# Nanobody variants against ribosomal protein bS6

The target is small ribosomal subunit protein bS6 from Spirochaetaceae.

Target sequence: MRTYEAACVFKAEEEKYQASREEVLKVLKELGAESIKEHDMAVRTLAYQIEGELQAHYLVFEFKMDPASAHQIEDRVKYFDDLLRILVTRQDD

Starting nanobody, numbered sequentially along the chain: DVQLQASGGGSVQAGGSLRLSCVASQNNAFRDRAGWYRQVPGSQRERVALILFDMIDYAGSVEGRFTISRDNAKNSIYLQMNNLKPEDSAVYYCRAGLDDAYWGQGTQVTVSS

Modelled complex:
């Protein structure tokens, strides 16, 4: 088990944000994430558009997960239309 | 392996300034994510500044006093620390956004009253 962060950029519209946040959280749980924390960085104006969006909701999930499973996160969420960007990084305390 | 080397720490009086630097061995290490963290002995690391894609975020305790910046040509990030306080004393670490990135070596910042 290692410590990871999943930095997520969601569409800013509240209903889309909440639905896609729950979808990502479900994937994290299915992959065995433990001790999940959320760092909500709120809606921000984008310097450059992402898929036609001028604003986005930034959220970082922090969790513990087996490395093999953590490497699957990005593939498992890549078709979520309301998740604009994701970056999973190992934090290794 | 991405290697990160933090530097620029030292001792200053309260109210002083320091500029930290972090250089990465691999190109594009800071493209998607860059961060500065700090740790006092016996505590968990605290994130003080973050670049996430094009968004910049600061911990409330340092907002208005610290500025993160990125220079992609030098594979480097910086932390300008102004109006330093004794509670800013810590070992400061930098962080990149690659999958196999490692913590940089820390640099000690000591702020005396």
């Amino acid at each position: 088990m290692r410590t990871y962060e999943a930095a997520c950029v969601f569409k800013a519209e509240e209903e889309k944000y909440q639905a896609s946040r729950e979808e990502v959280l479900k994937v994290l749980k299915e992959l065995g994430a433990e001790s999940i924390k959320e760092h909500d960085m709120a809606v921000r104006t984008l310097a450059y558009q992402i898929e036609g969006e001028l604003q986005a909701h930034y959220l970082v999930f922090e969790f513990k997960m087996d490395p093999a499973s953590a490497h699957q996160i990005e593939d498992r969420v890549k078709y979520f239309d309301d998740l604009l960007r994701i970056l999973v990084t190992r934090q290794d305390d | 392996d991405v290697q990160l080397q933090a530097s620029g720490g030292g001792s200053v009086q309260a109210g002083g300034s320091l500029r930290l630097s972090c250089v990465a061995s691999q190109n594009n290490a800071f493209r998607d994510r860059a961060g500065w963290y700090r740790q006092v002995p016996g505590s968990q690391r605290e994130r003080v500044a973050l670049i996430l894609f094009d968004m910049i975020d600061y911990a409330g305790s340092v907002e208005g006093r610290f500025t993160i910046s990125r220079d992609n040509a030098k594979n480097s990030i910086y932390l300008q620390m102004n109006n330093l306080k004794p509670e800013d004393s810590a070992v400061y670490y930098c962080r990149a956004g690659l999958d196999d990135a490692y913590w940089g070596q820390g640099t000690q910042v000591t702020v005396s009253s």

All structures and shifts in binding described here are computed predictions, and none has been checked by experiment.

## Trp33 and Glu102

With tryptophan in place of Arg33 and glutamate in place of Tyr102, the variant is a poorer predicted binder than its parent, the starting design. In CDR1, Arg33 forms a salt bridge with target Glu5, a hydrogen bond to target Thr89 and a contact with target Leu87, while Tyr102 has no steady partner. The variant has no reliable pose, but a bulky ring may fit badly at position 33.

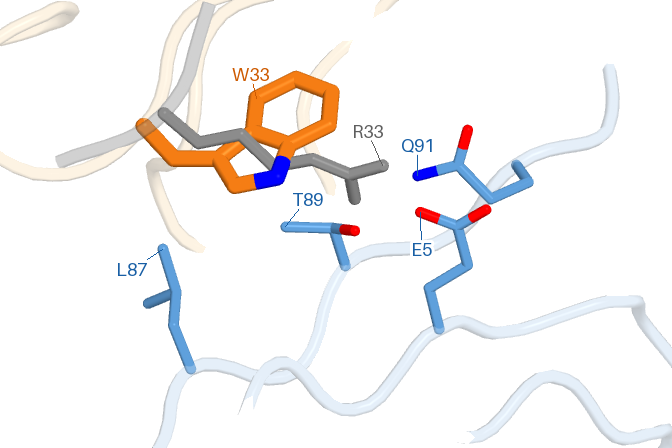
Tryptophan in place of Arg33 near target Glu5, Leu87 and Thr89, with the old side chain gray, the new one orange and target residues blue. These views use one predicted model apiece and draw its polar contacts as dashes; the description keeps to bonds found in a majority of the models.

## Phe95, His97 and Tyr99

Phenylalanine in place of Arg95, histidine in place of Gly97 and tyrosine in place of Asp99 make a much poorer predicted binder. The parent's Arg95 hydrogen-bonds to the backbone of target Arg90, and the other two only graze the strand leading to it. Three rings may crowd CDR3, though the variant's placement is too uncertain to tell.

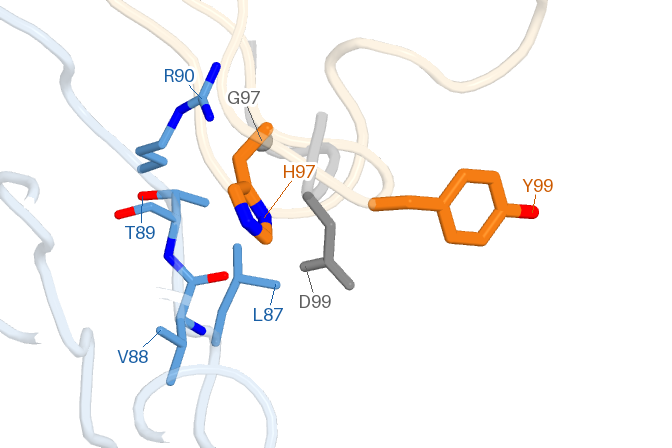
His97 and Tyr99 overlaid on the parent's pose, beside target residues Leu87 to Arg90.

## Val34, Asp97 and Gly99

Valine in place of Ala34, aspartate in place of Gly97 and glycine in place of Asp99 leave predicted binding about level. Asp97 hydrogen-bonds to target Thr89, Gly99 pairs backbone to backbone with target Arg90, and position 34 still has no steady contact. Elsewhere, Arg33 loses its hold on target Leu87 and Thr89, and salt bridges rearrange. Gains and losses may cancel, and the parent is kept.

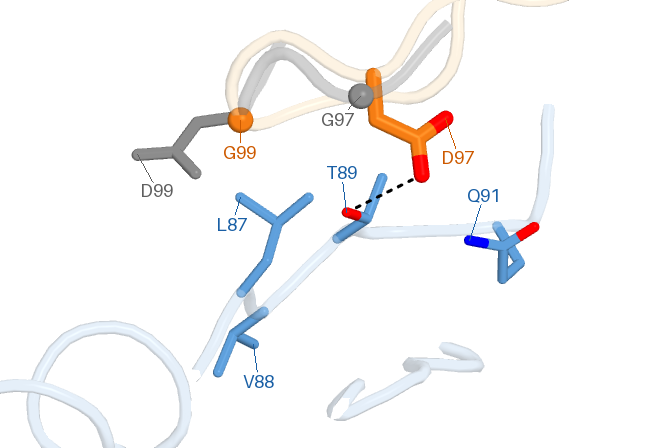
Asp97 and Gly99 with target Leu87, Val88, Thr89 and Gln91.

## Tyr57 and Leu95

A poorer predicted binder results from tyrosine in place of Asp57 and leucine in place of Arg95. Neither new side chain can reproduce the old interaction: Asp57's salt bridge from CDR2 to target Arg44, or Arg95's hydrogen bond to the target backbone. Either loss could matter, and no dependable pose emerges.

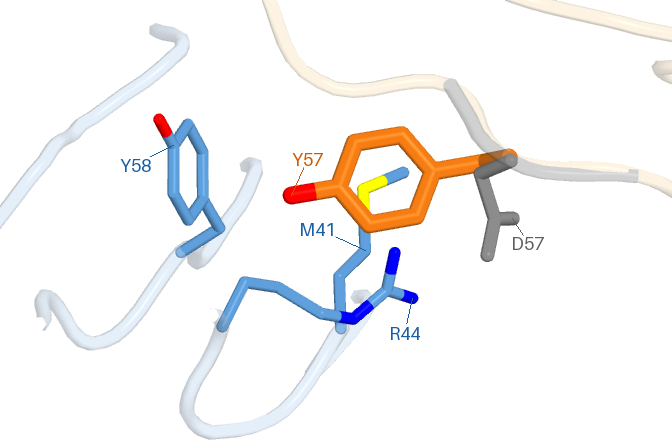
Tyr57 superimposed on the parent's pose, near target Met41, Arg44 and Tyr58.

## Tyr32 and Thr57

With tyrosine in place of Asp32 and threonine in place of Asp57, the variant is a far poorer predicted binder. Asp32 only brushes target Leu87 in the parent. The new binding mode is unresolved, but position 57 again loses the charge that complements target Arg44, a plausible contributor.

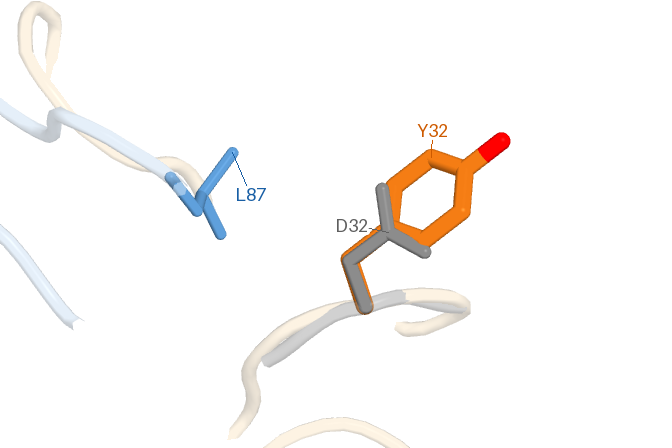
Tyr32 overlaid on the parent's pose, next to target Leu87.

## Val55 and Pro97

Valine in place of Met55 and proline in place of Gly97 give neither a better nor a poorer predicted binder, so the parent stays. Val55 keeps methionine's contacts with target Arg44 and Tyr58, but both it and Leu50 lose target Met41. Pro97 settles against target Leu87, perhaps compensating.

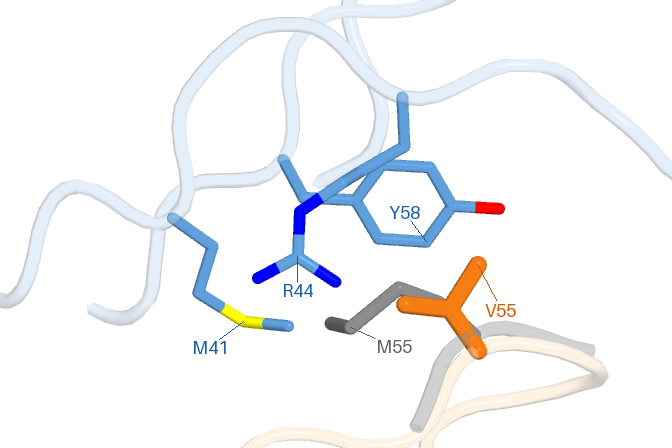
Valine in place of Met55, with target Met41, Arg44 and Tyr58.

## Met32, Arg53 and Trp54

Methionine in place of Asp32, arginine in place of Phe53 and tryptophan in place of Asp54 yield a much poorer predicted binder. In the parent, Phe53 lies against target Val9 and Arg85, and Asp54 against target Ala47. Arg53 could be repelled by target Arg85, and Trp54 may be too large, but there is no trustworthy pose to test either idea.

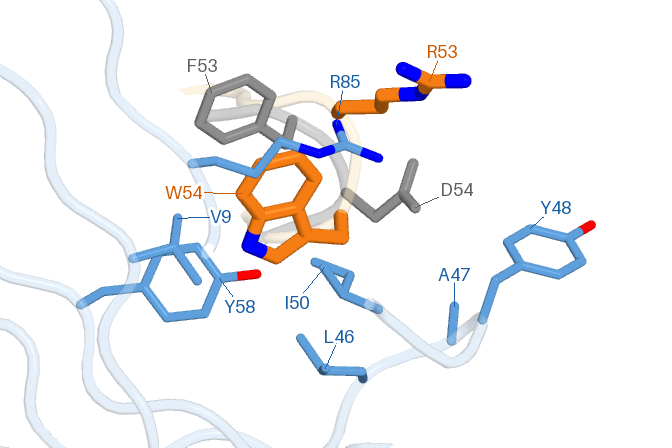
Arg53 and Trp54 placed on the parent's pose, among target Val9, Ala47, Tyr48 and Arg85.

## His33 and Val97

The variant with histidine in place of Arg33 and valine in place of Gly97 is a poorer predicted binder. Its position on the target is uncertain. A ring at 33 may again be awkward, or branched valine may restrict CDR3 where glycine skims target Leu87 and Thr89.

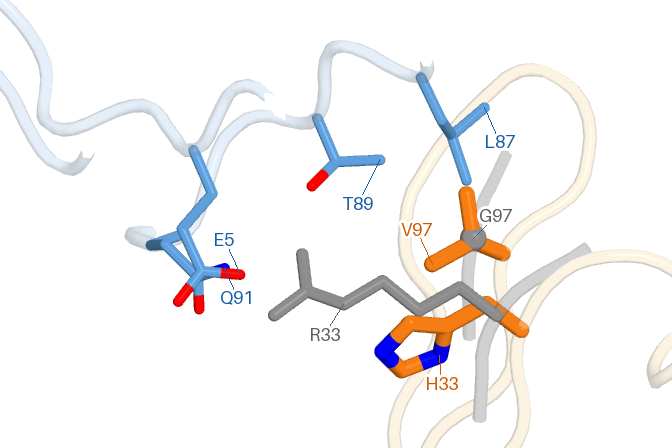
His33 and Val97 near target Glu5, Leu87, Thr89 and Gln91.

## Asn52 and Leu55

Asparagine in place of Leu52 and leucine in place of Met55 produce a far poorer predicted binder, with no settled pose. Leu52 rests on target Ala7 and Tyr58, a largely nonpolar surface that probably suits an amide badly. Since valine appears tolerable at 55, Asn52 is the likelier cause, though it is not tested alone.

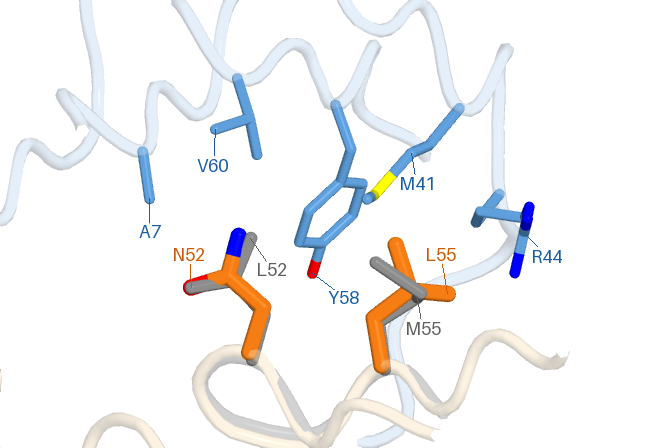
Asn52 and Leu55 overlaid on the parent's pose, with target Ala7, Met41, Arg44 and Tyr58.

## Ser53, Val97 and Gly102

With serine in place of Phe53, valine in place of Gly97 and glycine in place of Tyr102, the nanobody is a much poorer predicted binder. Of the three original residues, only Phe53 makes substantial contact, covering target Val9 and Arg85. Serine is probably too small to do the same, although the variant cannot be placed reliably.

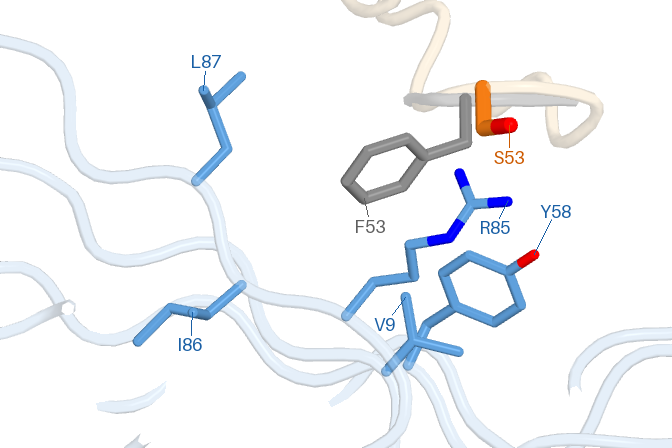
Ser53 superimposed on the parent's pose, near target Val9, Arg85 and Leu87.

## Thr32, Ser55 and Tyr98

Threonine in place of Asp32, serine in place of Met55 and tyrosine in place of Leu98 make a far poorer predicted binder. Asp32 and Leu98 contribute little contact in the parent, whereas Met55 spans target Met41, Arg44 and Tyr58. No clear pose is found, but a small polar side chain would plausibly leave that patch uncovered.

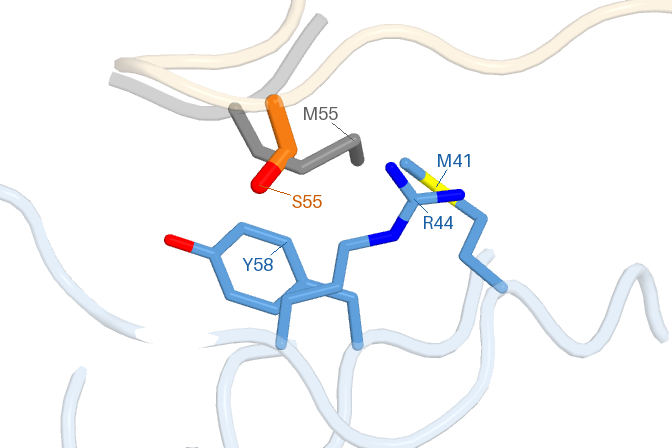
Serine in place of Met55, facing target Met41, Arg44 and Tyr58.

## Ala50 and Phe98

Alanine in place of Leu50 and phenylalanine in place of Leu98 give a poorer predicted binder whose pose is in doubt. Leu50 touches target Met41, but that contact also disappears in the Val55 and Pro97 variant without a net cost. Leu98 has no steady partner, so the contacts do not explain this result.

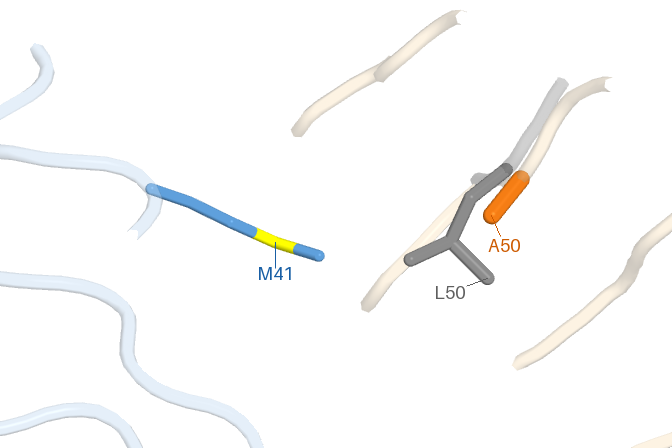
Alanine in place of Leu50, near target Met41.

## Trp55 and Gln57

A much poorer predicted binder comes from tryptophan in place of Met55 and glutamine in place of Asp57. Both original residues meet target Arg44. Tryptophan may overfill the space beside it, and neutral glutamine cannot form the salt bridge. The variant's own contacts remain undetermined.

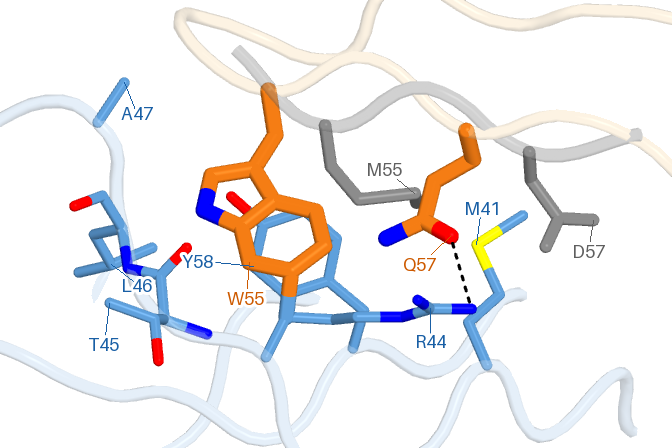
Trp55 and Gln57 with target Met41, Arg44 and Tyr58.

## Ser54 and Arg100

With serine in place of Asp54 and arginine in place of Asp100, the variant is a much better predicted binder and becomes the parent. Where aspartate only leans on target Ala47, Ser54 nestles against target Leu46, Tyr48 and Ile50 and hydrogen-bonds to the backbone of target Ala47 and Tyr48. A small, neutral hydroxyl seems well suited to this loop.

Asp100 has no steady contact, whereas Arg100 forms a salt bridge with target Asp93 and lies along target Arg90 despite their like charges. Elsewhere, the backbone of Leu52 bonds to target Tyr58, Phe53 reaches target Leu87 and Arg95 bonds to target Gln91. Some contacts go, including Arg47's salt bridge with target Glu5. The share of each change in the gain is unknown.

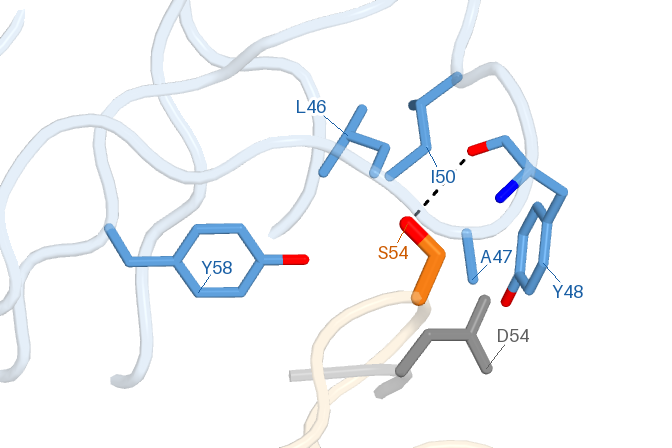
Serine in place of Asp54, with target Leu46, Ala47, Tyr48, Ile50 and Tyr58.

## Asp97 and Thr98

Aspartate in place of Gly97 and threonine in place of Leu98 make a better predicted binder, and both changes carry forward. Asp97 turns a glancing contact into packing and a hydrogen bond with target Thr89, although it sits near the like charge of target Glu5. Thr98 keeps the backbone hydrogen bond that Leu98 makes to target Thr89 in this parent. Asp97 may help, but it also appears in an earlier variant with no net gain.

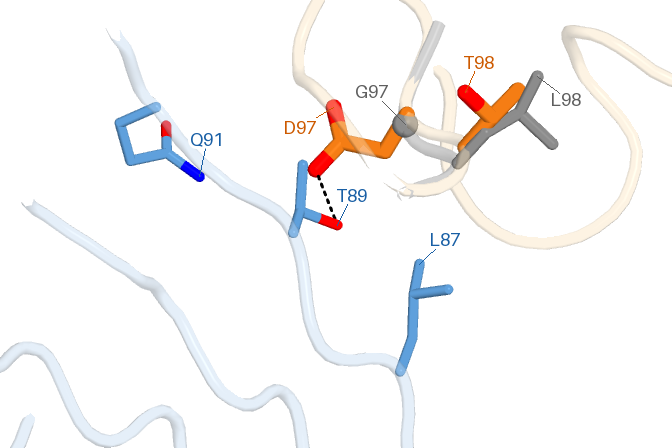
Asp97 and Thr98 beside target Leu87, Thr89 and Gln91.

## Trp53 and Val54

Tryptophan in place of Phe53 and valine in place of Ser54 yield a far poorer predicted binder. Trp53 keeps phenylalanine's contacts and adds target Ala7 and Ile86. Val54 still touches target Leu46 and Tyr48, but loses target Ile50 and all of serine's hydrogen bonds, and Leu52's bond to target Tyr58 also goes. The extra packing apparently cannot replace that network, and the larger ring may itself help disrupt it.

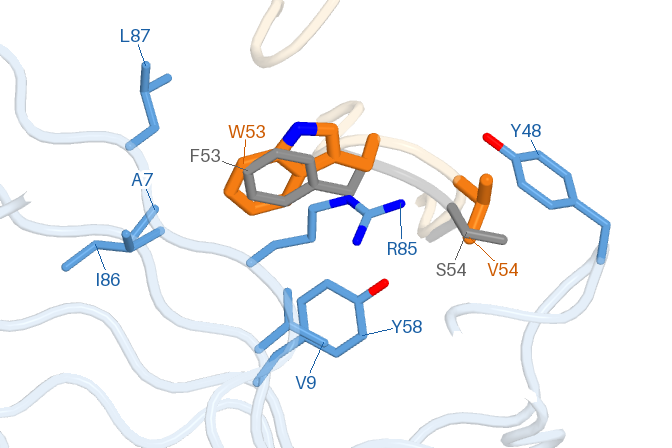
Trp53 and Val54 among target Val9, Tyr48, Tyr58, Arg85 and Leu87.

## Ser33, Glu57 and Ser99

With serine in place of Arg33, glutamate in place of Asp57 and serine in place of Asp99, the variant is a better predicted binder and becomes the parent. Ser33 gives up the salt bridge with target Glu5 and merely grazes target Leu87, so that bridge appears dispensable. Glu57 keeps the salt bridge to target Arg44, and Ser99 keeps the backbone pairing with target Arg90.

Elsewhere, Phe53's backbone bonds to target Tyr48, and Arg100 regains its bridge to target Asp93. Arg95 loses a bridge to target Glu5, while Asp97 loses both its bond to target Thr89 and its unfavorable closeness to target Glu5. No single change can be credited.

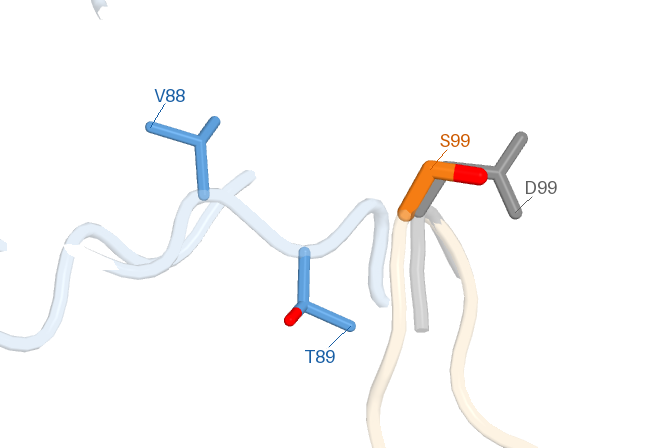
Serine in place of Asp99, near target Val88 and Thr89.

## Glu53, Tyr98 and Tyr100

Glutamate in place of Phe53, tyrosine in place of Thr98 and tyrosine in place of Arg100 give a much poorer predicted binder, without a reliable pose. Glutamate could pair with target Arg85, but probably cannot replace the ring's packing on target Val9, Ile86 and Leu87. Tyr100 cannot form the salt bridge to target Asp93, and Tyr98 adds bulk beside a backbone bond to target Thr89.

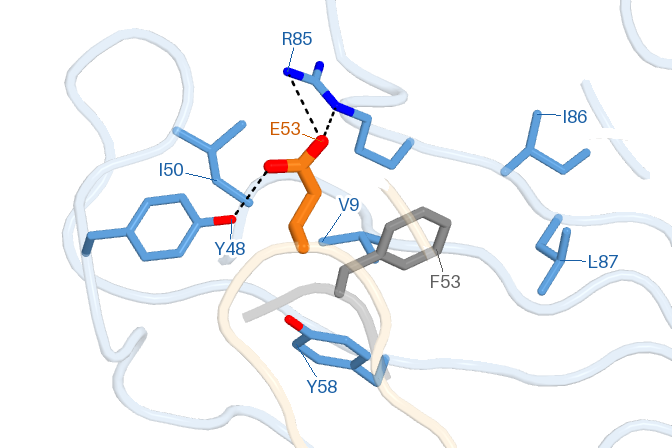
Glutamate in place of Phe53, near target Val9, Arg85, Ile86 and Leu87.

## The resulting design

The best design carries Ser33, Ser54, Glu57, Asp97, Thr98, Ser99 and Arg100. It is a far better predicted binder than the starting nanobody, and its interface is modelled with confidence.

Final sequence: DVQLQASGGGSVQAGGSLRLSCVASQNNAFRDSAGWYRQVPGSQRERVALILFSMIEYAGSVEGRFTISRDNAKNSIYLQMNNLKPEDSAVYYCRADTSRAYWGQGTQVTVSS

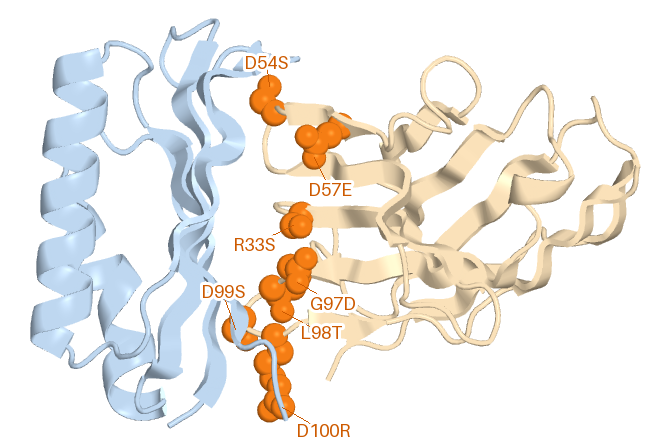
The final complex, with the target pale blue, the nanobody pale orange and side chains that differ from the start as orange spheres.

## What the predictions favor against bS6

CDR2 carries much of the interface. The predictions favor leucine at 52 on target Ala7 and Tyr58, phenylalanine at 53 on target Val9 and Arg85 to Leu87, and small, hydrogen-bonding serine at 54 against the target loop from Leu46 to Ile50. Position 55 suits methionine, with valine apparently tolerated, and 57 suits an acid facing target Arg44.

In CDR3, they favor arginine at 95 to bond with target Gln91, compact residues at 97 to 99 along target Thr89 and Arg90, and arginine at 100 reaching target Asp93. In CDR1, Asp32 rests on target Leu87, and a small residue suffices at 33.

The changes to avoid are replacing Phe53, removing the charge at 57 or 95, making 52 or 55 polar, and adding rings at 33, 54, 55 or 97 to 99. Each appears only in poorer predicted binders, but always alongside other changes, so these preferences are inferences.